# Antibody Fv substitutions against a HicB family protein

Target, a HicB family protein from Bacteroidota: MNTLTYKGYIGSVNFSEKDNVFFGKIEGINGLVNFEGESVKELTAAFHEAVDDYLAYCEEEGIKPLKSFSGSLNVRISPEIHSRIALLAKQAGVSINAFIKQALEKQIASML

Starting Fv, with heavy (HC) and light (LC) chains each numbered sequentially: VH: QVQLQESGAELMKPGASVKLSCKTSGYELQLYPTEWLKQRPGHGLEWVGEIFPIFGHIKYNEKFKGRATFTADTSSNMAYMQLSSLTTEDSAIYYCARADVFSRKGEEYWGQGTSVTVSS VL: DIVMTQSPSSLSVSAGEKVTLSCKSSQSLYHDHFKKNFLAWYQQKPGQAPKLLIYGASTRYSGVPDRFTGSGSGTDFTLTISSVQAEDLAVYYCQNTRYHPYTFGAGTKLELK

Folding the sequences together gives this model.
């Protein structure tokens, strides 16, 4: 996944053959902010400008900016998985949240 | 294609309330401010206010505060303005419009307008 | 509230003539971050909703003919139509887009002789 990072925001990087441009959106805020450019340099500058414009708008209007990713998410799991992770977390002396966090970190590391 | 379709003309009596609707298509209502505007013959255009659903942000022109209420139903792509305690001064064409998110372009896309007539 | 003053209130011209419309605001519309004057111009033909012509004081909106030019800064703004055509018969409004409430001028009615 090709991304840009600026001031805690993550921008996607894509190419449009039809329009012959690079384009992206700020991830985790439902496509509220988009940007484009004809080169990597232009795309990066457009991304920085888009983030700065978004933050300036929020400040002026008294709005709390949306974050790209909060670090919180909801997942739906089977009751059996739920019971097993609760038991395993207790056996390991950690919270269910800590157990899940560690499992996700291991999975991510195995895919890198 | 971005479109805003407003409800039909309203004939009202003084003291009543009216609720105007704005059906949007071609974009996600929650991601843009929806502006409401009033135009009286001979008095030009007035900004009534705006609603930006994703932020829960609503701003009223003080002239209409307490009488105007904006709502949005993003699941049905409908924005609404309710105006209460109507007088003959409220007789006007009311527009809904979509503003640009961050560059202050003003009102990019306009509904066709709803005529409200208040008479006894 | 920012008061927007347009002049003249009406104007009669012949096709092909250059027309200049004035819009003045009671406060500066310049934004330090965006480095732009937040002023919009609209065209409203009889029986129609307004259409955006110019934003940021000088940026033409998509599809607007080159004969429409916005200029000015701070508190003084101008819409120029370099060669008026028959379809330009309309009322022209300026709007403060810098500060709430986003107030409009009273309009300039353009008529063709």
């Amino acid at each position: 996944m090709n991304t840009l990072t600026y001031k805690g925001y993550i921008g996607s990087v894509n190419f449009s053959e039809k329009d012959n441009v690079f384009f992206g959106k700020i991830e985790g805020i439902n496509g509220l902010v988009n940007f484009e450019g004809e080169s990597v340099k232009e795309l990066t500058a457009a991304f920085h400008e888009a983030v700065d414009d978004y933050l300036a708008y929020c400040e002026e209007e008294g709005i709390k900016p949306l974050k790209s990713f909060s670090g919180s998410l909801n997942v739906r799991i089977s009751p059996e998985i739920h019971s097993r992770i609760a038991l395993l977390a207790k056996q390991a002396g950690v919270s269910i949240n800590a157990f899940i966090k560690q499992a996700l970190e291991k999975q991510i590391a195995s895919m890198l | 294609q971005v479109q805003l379709q407003e409800s039909g003309a309203e004939l009202m009596k003084p003291g009543a309330s009216v609720k105007l609707s704005c059906k949007t298509s071609g974009y996600e209502l929650q991601l843009y401010p929806t502006e409401w505007l009033k135009q009286r013959p001979g008095h030009g255009l007035e900004w009534v206010g705006e609603i930006f659903p994703i932020f829960g942000h609503i701003k009223y022109n003080e002239k209409f505060k307490g009488r105007a209420t904006f709502t949005a139903d993003t699941s049905s792509n409908m924005a609404y303005m309710q105006l209460s305690s109507l007088t003959t001064e409220d007789s006007a064409i009311y527009y809904c419009a979509r503003a640009d998110v961050f560059s202050r372009k003003g009102e990019e896309y306009w509904g066709q307008g709803t005529s409200v007539t208040v008479s006894s | 509230d920012i008061v927007m003053t347009q002049s003249p209130s009406s104007l009669s011209v012949s096709a092909g003539e250059k027309v200049t419309l004035s819009c003045k605001s009671s406060q500066s519309l310049y934004h330090d971050h965006f480095k732009k004057n937040f002023l919009a111009w609209y065209q409203q033909k009889p029986g129609q909703a307004p259409k955006l012509l110019i934003y940021g004081a000088s940026t033409r909106y998509s599809g607007v003919p080159d004969r429409f030019t916005g200029s000015g800064s701070g508190t003084d703004f101008t819409l120029t139509i370099s060669s008026v055509q028959a379809e330009d018969l309309a009322v022209y409004y300026c709007q403060n887009t810098r500060y709430h409430p986003y107030t409009f001028g009273a309009g300039t009615k353009l008529e063709l002789k």

All structures and changes in binding are predictions, not measurements.

## HC L31N, P53A and V101P

HC Leu31 (CDR-H1) rests against target Leu32, Pro53 (CDR-H2) makes no lasting contact, and Val101 (CDR-H3) grazes target Tyr57. The variant is predicted to enhance affinity and becomes the template.

Asn31 keeps the Leu32 contact and adds a hydrogen bond to the target's Asn30 backbone, while the other two positions gain no contacts. The bond may help, but no substitution is isolated.

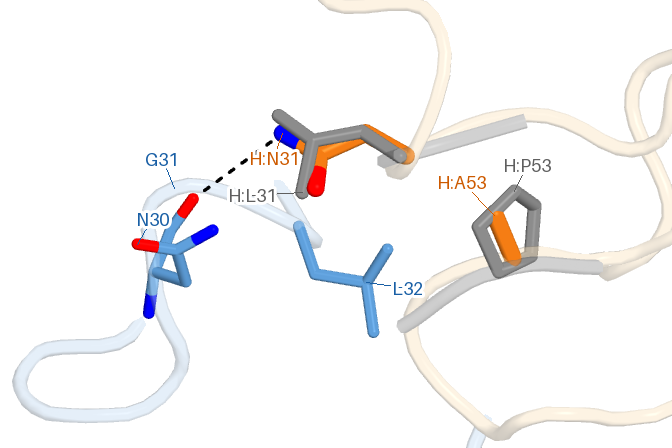
HC L31N and P53A near target Asn30, Gly31 and Leu32, with old side chains gray, new ones orange and the target blue. Here and below, any dashes link polar atoms that lie close in one sampled model; the text goes by what most predictions agree on, which may be fewer bonds.

## HC P101I

HC Pro101 only brushes target Tyr57. With isoleucine, the variant is a weaker predicted binder than the template.

Ile101 lies more fully against Tyr57, but LC His100 loses its hydrogen bond to target Glu61. Proline's rigid backbone may matter more than added packing.

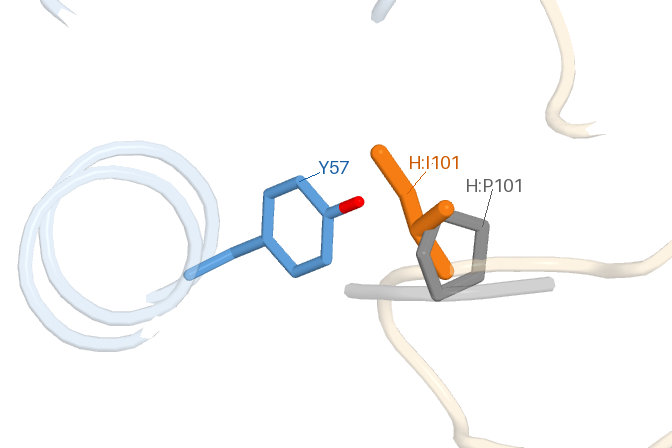
HC P101I beside target Tyr57.

## HC I54R and F55V, LC R98Y

In CDR-H2, HC Ile54 touches target Asn30, Leu32 and Leu66, and Phe55 meets target Leu32, Tyr54, Ile63 and Leu66. LC Arg98 (CDR-L3) forms a salt bridge with target Glu60. The computed effect on binding is strongly unfavorable.

No reliable pose emerges. Disturbing hydrophobic packing while removing a charge pair is a plausible cause.

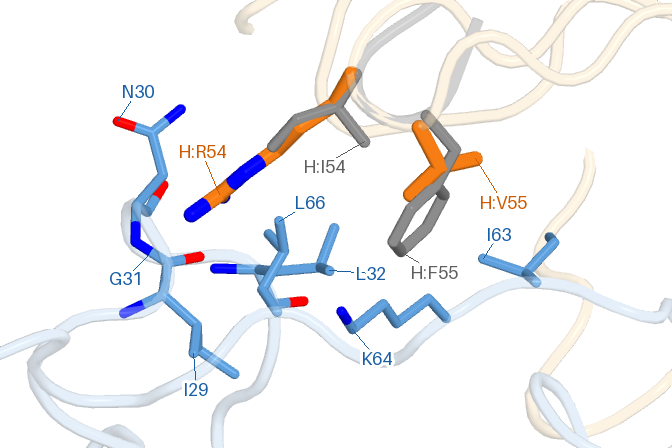
HC F55V and I54R, overlaid on the template's pose, near target Leu32, Ile63 and Leu66.

## HC F52W, LC H33F and H100Y

HC Phe52 (CDR-H2) contacts target Leu32 and Tyr57. LC His33 (CDR-L1) touches target Ala56 and hydrogen-bonds to Asp53 and the Asp52 backbone, while LC His100 bonds to target Glu61. The variant is predicted to reduce affinity sharply.

Its placement is too uncertain to assign contacts. Phenylalanine cannot replace histidine's hydrogen bonds, and the larger rings may crowd the interface.

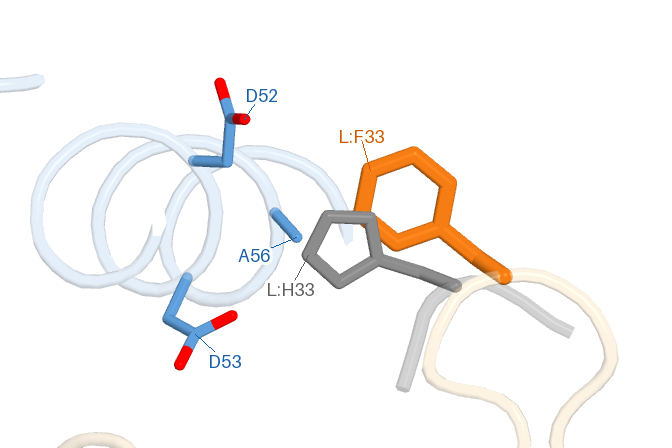
LC H33F, overlaid on the template's pose, near target Asp52, Asp53 and Ala56.

## HC N31D, S103R and G106N

HC Asn31 bonds to the target's Asn30 backbone, whereas Ser103 and Gly106 (CDR-H3) make no regular contact. The variant is a weaker binder in the model.

Arg103 gains a salt bridge with target Asp53 and a bond to the Asn34 backbone, and Asn106 stays clear. Asp31, lacking a side-chain hydrogen donor, loses the Asn30 bond, which may outweigh those gains.

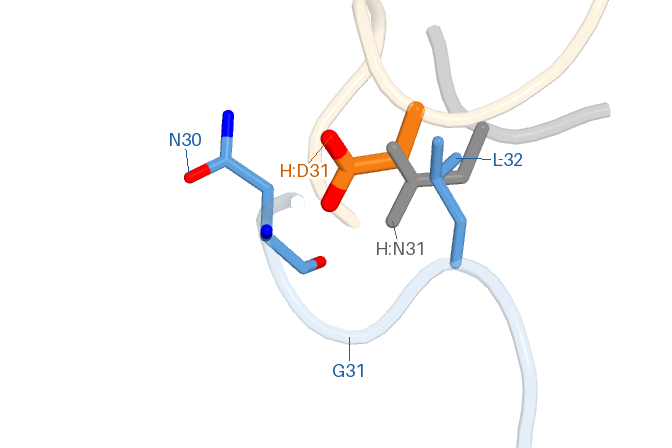
HC N31D near target Asn30, Gly31 and Leu32.

## HC F55Y, K59R and F102M

HC Phe55 and Phe102 (CDR-H3) both contact target Leu32 and Tyr54, with Phe102 also reaching Val33 and Tyr57. HC Lys59 skims target Glu61. The predicted effect is unfavorable.

HC Tyr55 hydrogen-bonds to target Tyr54, and HC Arg59 pairs with Glu61. However, HC Tyr55, Met102 and Asn31 all lose Leu32, and HC His57 loses its Glu61 bond. The new polar contacts apparently do not compensate.

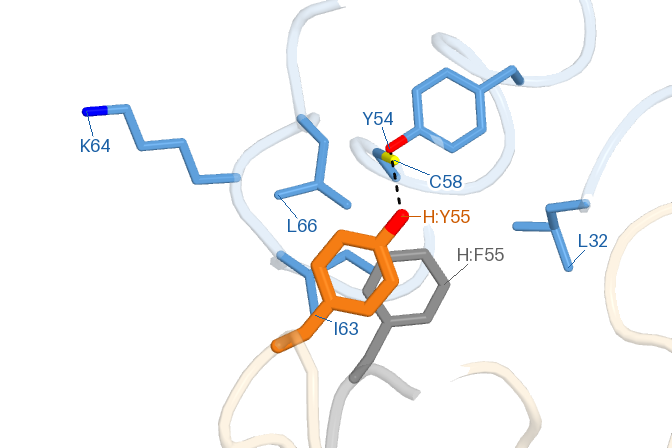
HC F55Y among target Leu32, Tyr54, Ile63 and Leu66.

## HC G56N

HC Gly56 (CDR-H2) has no persistent target contact. The substitution is predicted to enhance affinity, and the variant becomes the template.

Asn56 has none either, and HC Arg104 loses a salt bridge with target Glu61. The contacts do not explain the gain, though loop shape might.

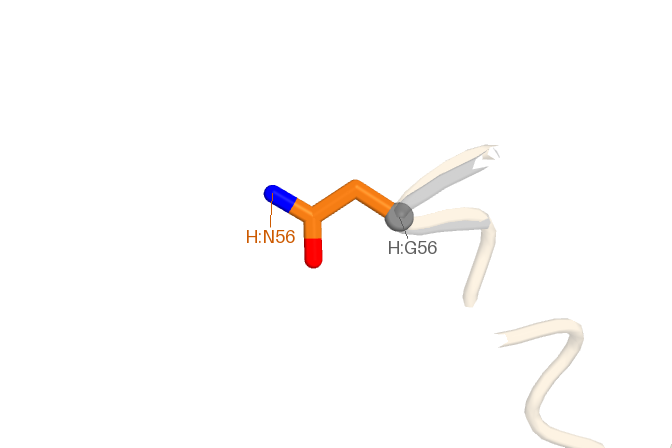
HC G56N, with no target residue close enough to show.

## HC E107I, LC F34Y and F38L

LC Phe34 (CDR-L1) lies against target Asp53, while HC Glu107 (CDR-H3) and LC Phe38 (CDR-L1) stay off the target. The variant is a stronger predicted binder and is the new template.

LC Tyr34 keeps the contact, the other two make none, and HC Ile54 loses target Asn30. No new contact accounts for the result, although removing a negative charge could suit this acidic target.

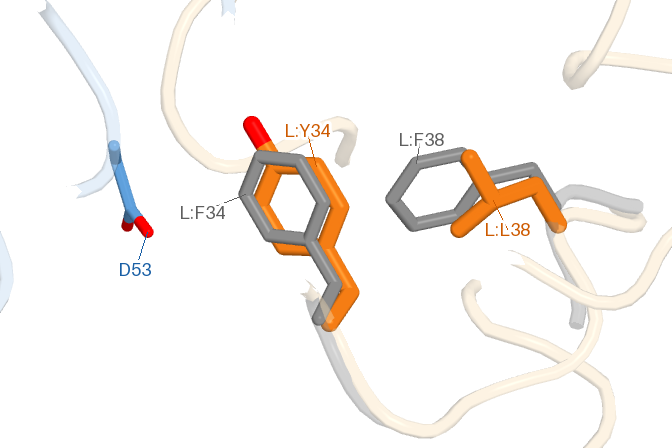
LC F34Y and F38L, with target Asp53.

## HC F55L and F102V, LC H31R

HC Phe55 and Phe102 flank target Leu32 and Tyr54, and LC His31 (CDR-L1) hydrogen-bonds to target Glu60. The modelled effect is strongly unfavorable.

LC Arg31 forms a salt bridge with Glu60, but HC Leu55 loses Leu32 and Tyr54, and HC Val102 loses Leu32 and Val33. The HC His57 bond to target Glu61 also disappears. The smaller side chains probably underfill the hydrophobic surface.

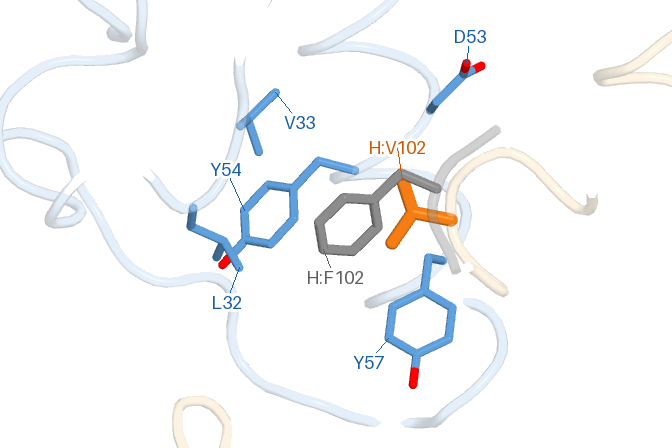
HC F102V near target Leu32, Val33, Asp53, Tyr54 and Tyr57.

## LC Y34F

LC Tyr34 sits against target Asp53. Restoring phenylalanine is predicted to be roughly affinity-neutral, and the template keeps tyrosine.

Phe34 makes the same contact, so the hydroxyl seems dispensable. The preceding gain therefore probably comes from HC E107I, LC F38L or both.

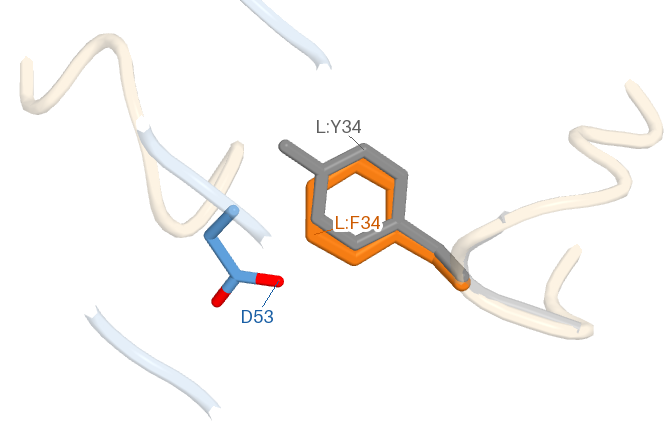
LC Y34F beside target Asp53.

## HC F55N

HC Phe55 spans target Leu32, Tyr54, Ile63 and Leu66. With asparagine, the variant is a far weaker predicted binder.

Asn55 retains only Ile63. HC Ile54 loses Leu66 and LC His100 loses its bond to target Glu61, although HC Lys59 gains a salt bridge there. This single substitution suggests that the patch needs a large nonpolar side chain.

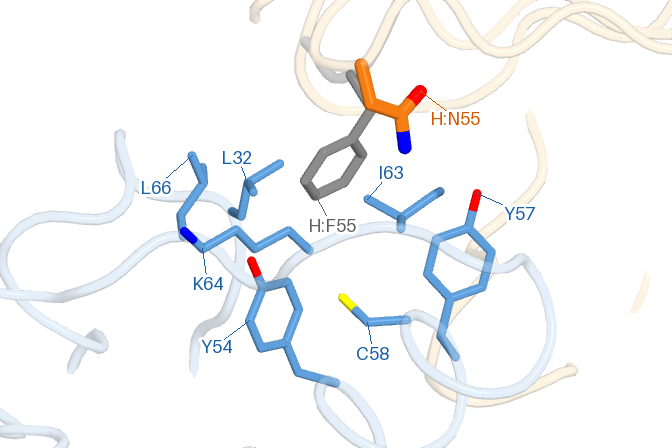
HC F55N near target Leu32, Tyr54, Ile63 and Leu66.

## HC N31T, I54S and H57R

HC Asn31 bonds to the target's Asn30 backbone, and Ile54 touches target Leu32 and Leu66. HC His57 (CDR-H2) bonds to target Glu61 and contacts Ile63. The computed effect is unfavorable.

HC Arg57 and Lys59 form salt bridges with Glu61, while LC His100 loses its bond. HC Thr31 and Ser54 merely graze the target, and HC Phe55 trades target Tyr54 and Leu66 for Tyr57. Looser packing and lost hydrogen bonds likely outweigh the charge pairs.

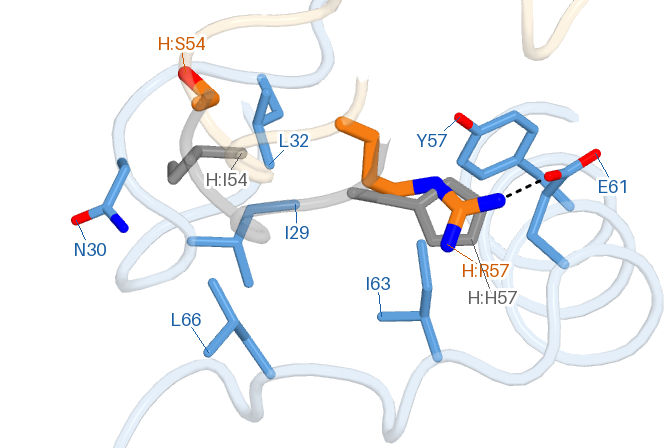
HC H57R and I54S near target Leu32, Glu61, Ile63 and Leu66.

## HC S103T, K105R and E108Q

In CDR-H3, HC Ser103 lightly touches target Asp53, while Lys105 and Glu108 make no lasting contact. Predicted affinity is about unchanged, and the template stays.

The contacts are also unchanged, as expected of conservative substitutions at the periphery. Removing a negative charge brings no evident benefit in this combination.

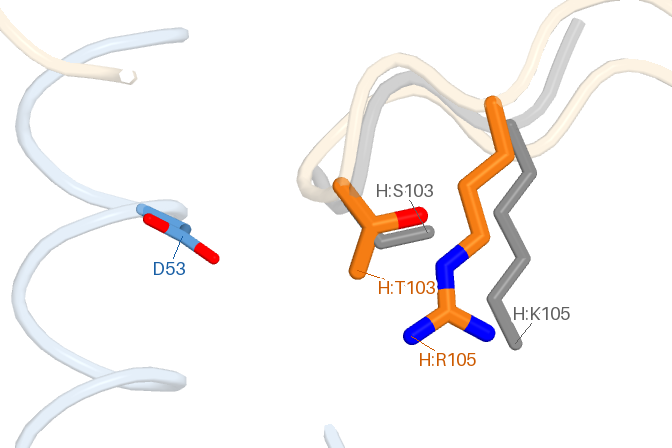
HC S103T and K105R, with target Asp53.

## HC F52K

HC Phe52 lies against target Leu32 and Tyr57. The lysine variant is a much weaker binder in the model.

Lys52 hydrogen-bonds to Tyr57 and pairs with target Glu61, but abandons Leu32. HC His57 and LC His100 both lose their Glu61 bonds, suggesting that lysine displaces existing partners while sacrificing aromatic packing.

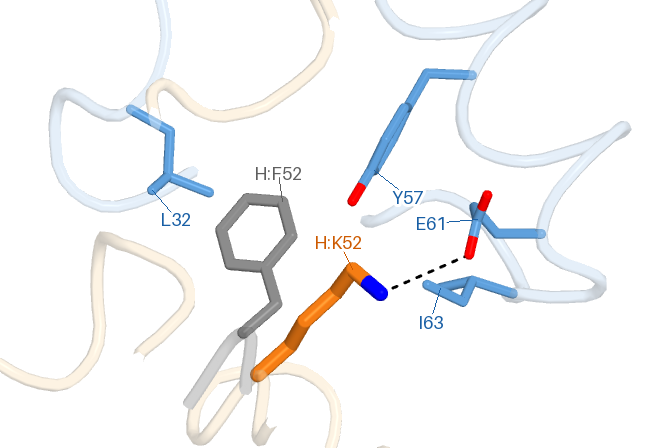
HC F52K among target Leu32, Tyr57, Glu61 and Ile63.

## HC I54Y and F102P, LC R98F

HC Ile54 contacts target Leu32 and Leu66, and HC Phe102 reaches target Leu32, Val33, Asp53, Tyr54 and Tyr57. LC Arg98 pairs with target Glu60. The predicted effect is strongly unfavorable.

HC Tyr54 preserves isoleucine's contacts, but HC Pro102 keeps only Tyr57 and LC Phe98 loses touch with the target. The missing ring and salt bridge are the likely causes.

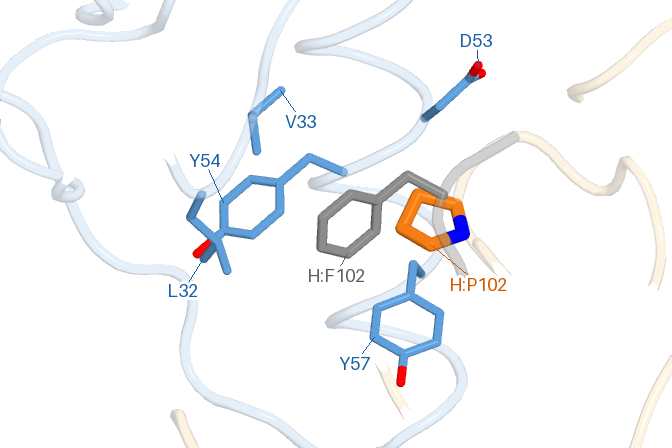
HC F102P near target Leu32, Val33, Asp53, Tyr54 and Tyr57.

## HC N31W and F52W, LC Y102R

HC Asn31 bonds to the target's Asn30 backbone and, like HC Phe52, touches target Leu32. LC Tyr102 (CDR-L3) brushes target Glu61. The variant is predicted to reduce affinity greatly.

LC Arg102 and HC Arg104 gain salt bridges with Glu61. HC Trp31 reaches target Ile29, Asn30 and Leu66 without the hydrogen bond, and HC Trp52 keeps only target Tyr57. HC Phe55 loses target Leu32 and Tyr54, suggesting that the bulky rings shift the fit.

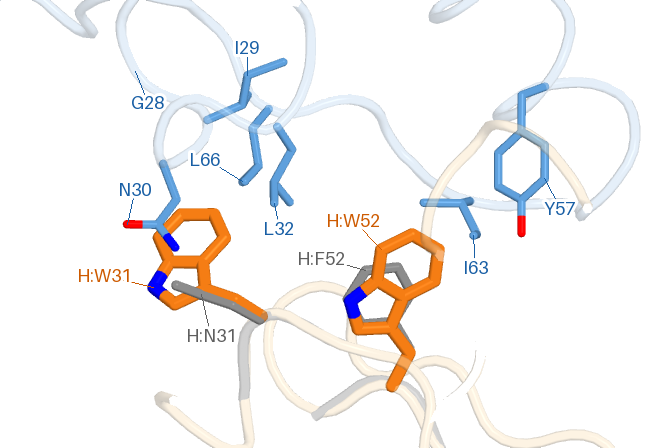
HC N31W and F52W near target Ile29, Asn30, Leu32, Tyr57 and Leu66, with the template overlaid on the variant's pose.

## Final design

The best design carries HC L31N, P53A, G56N, V101P and E107I with LC F34Y and F38L. It has a confidently modelled interface and far stronger predicted binding than the starting Fv.

Sequence: VH: QVQLQESGAELMKPGASVKLSCKTSGYELQNYPTEWLKQRPGHGLEWVGEIFAIFNHIKYNEKFKGRATFTADTSSNMAYMQLSSLTTEDSAIYYCARADPFSRKGIEYWGQGTSVTVSS VL: DIVMTQSPSSLSVSAGEKVTLSCKSSQSLYHDHYKKNLLAWYQQKPGQAPKLLIYGASTRYSGVPDRFTGSGSGTDFTLTISSVQAEDLAVYYCQNTRYHPYTFGAGTKLELK

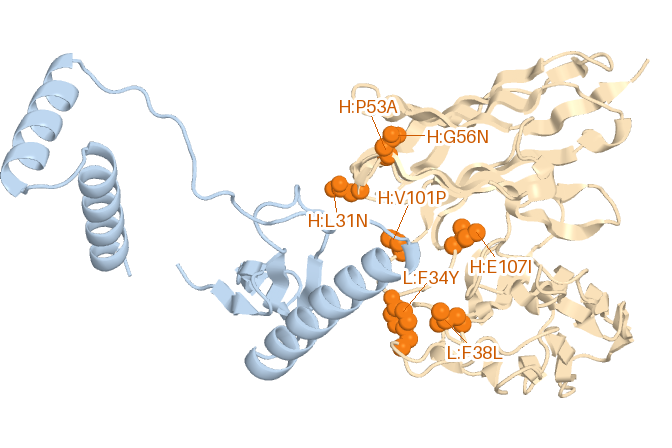
The final complex, with the target pale blue, the Fv pale orange and substituted side chains as orange spheres.

## What the target wants

The predictions favor hydrophobic coverage of target Leu32, Val33, Ile63 and Leu66 in the loops, and of helical Tyr54 and Tyr57. Phenylalanines at HC 52, 55 and 102 provide it, supported by HC Ile54. Every variant replacing one of these phenylalanines fares worse, though only 52 and 55 are changed alone. Asparagine at HC 31 suits the target's Asn30 backbone, and proline is favored over isoleucine at HC 101.

The acidic helix favors hydrogen donors and well-placed positive charge. LC His33 meets target Asp53, LC His31, LC Arg98 and HC Arg104 meet Glu60, and HC His57 and LC His100 meet Glu61. Either phenylalanine or tyrosine serves at LC 34.

The predictions argue against adding salt bridges at the expense of packing or existing hydrogen bonds, and against shrinking the central rings. Tryptophan at HC 52 also appears unfavorable, though it is only tried in combination. With those contacts preserved, nearby loop positions such as HC 56 can improve predicted affinity without touching the target.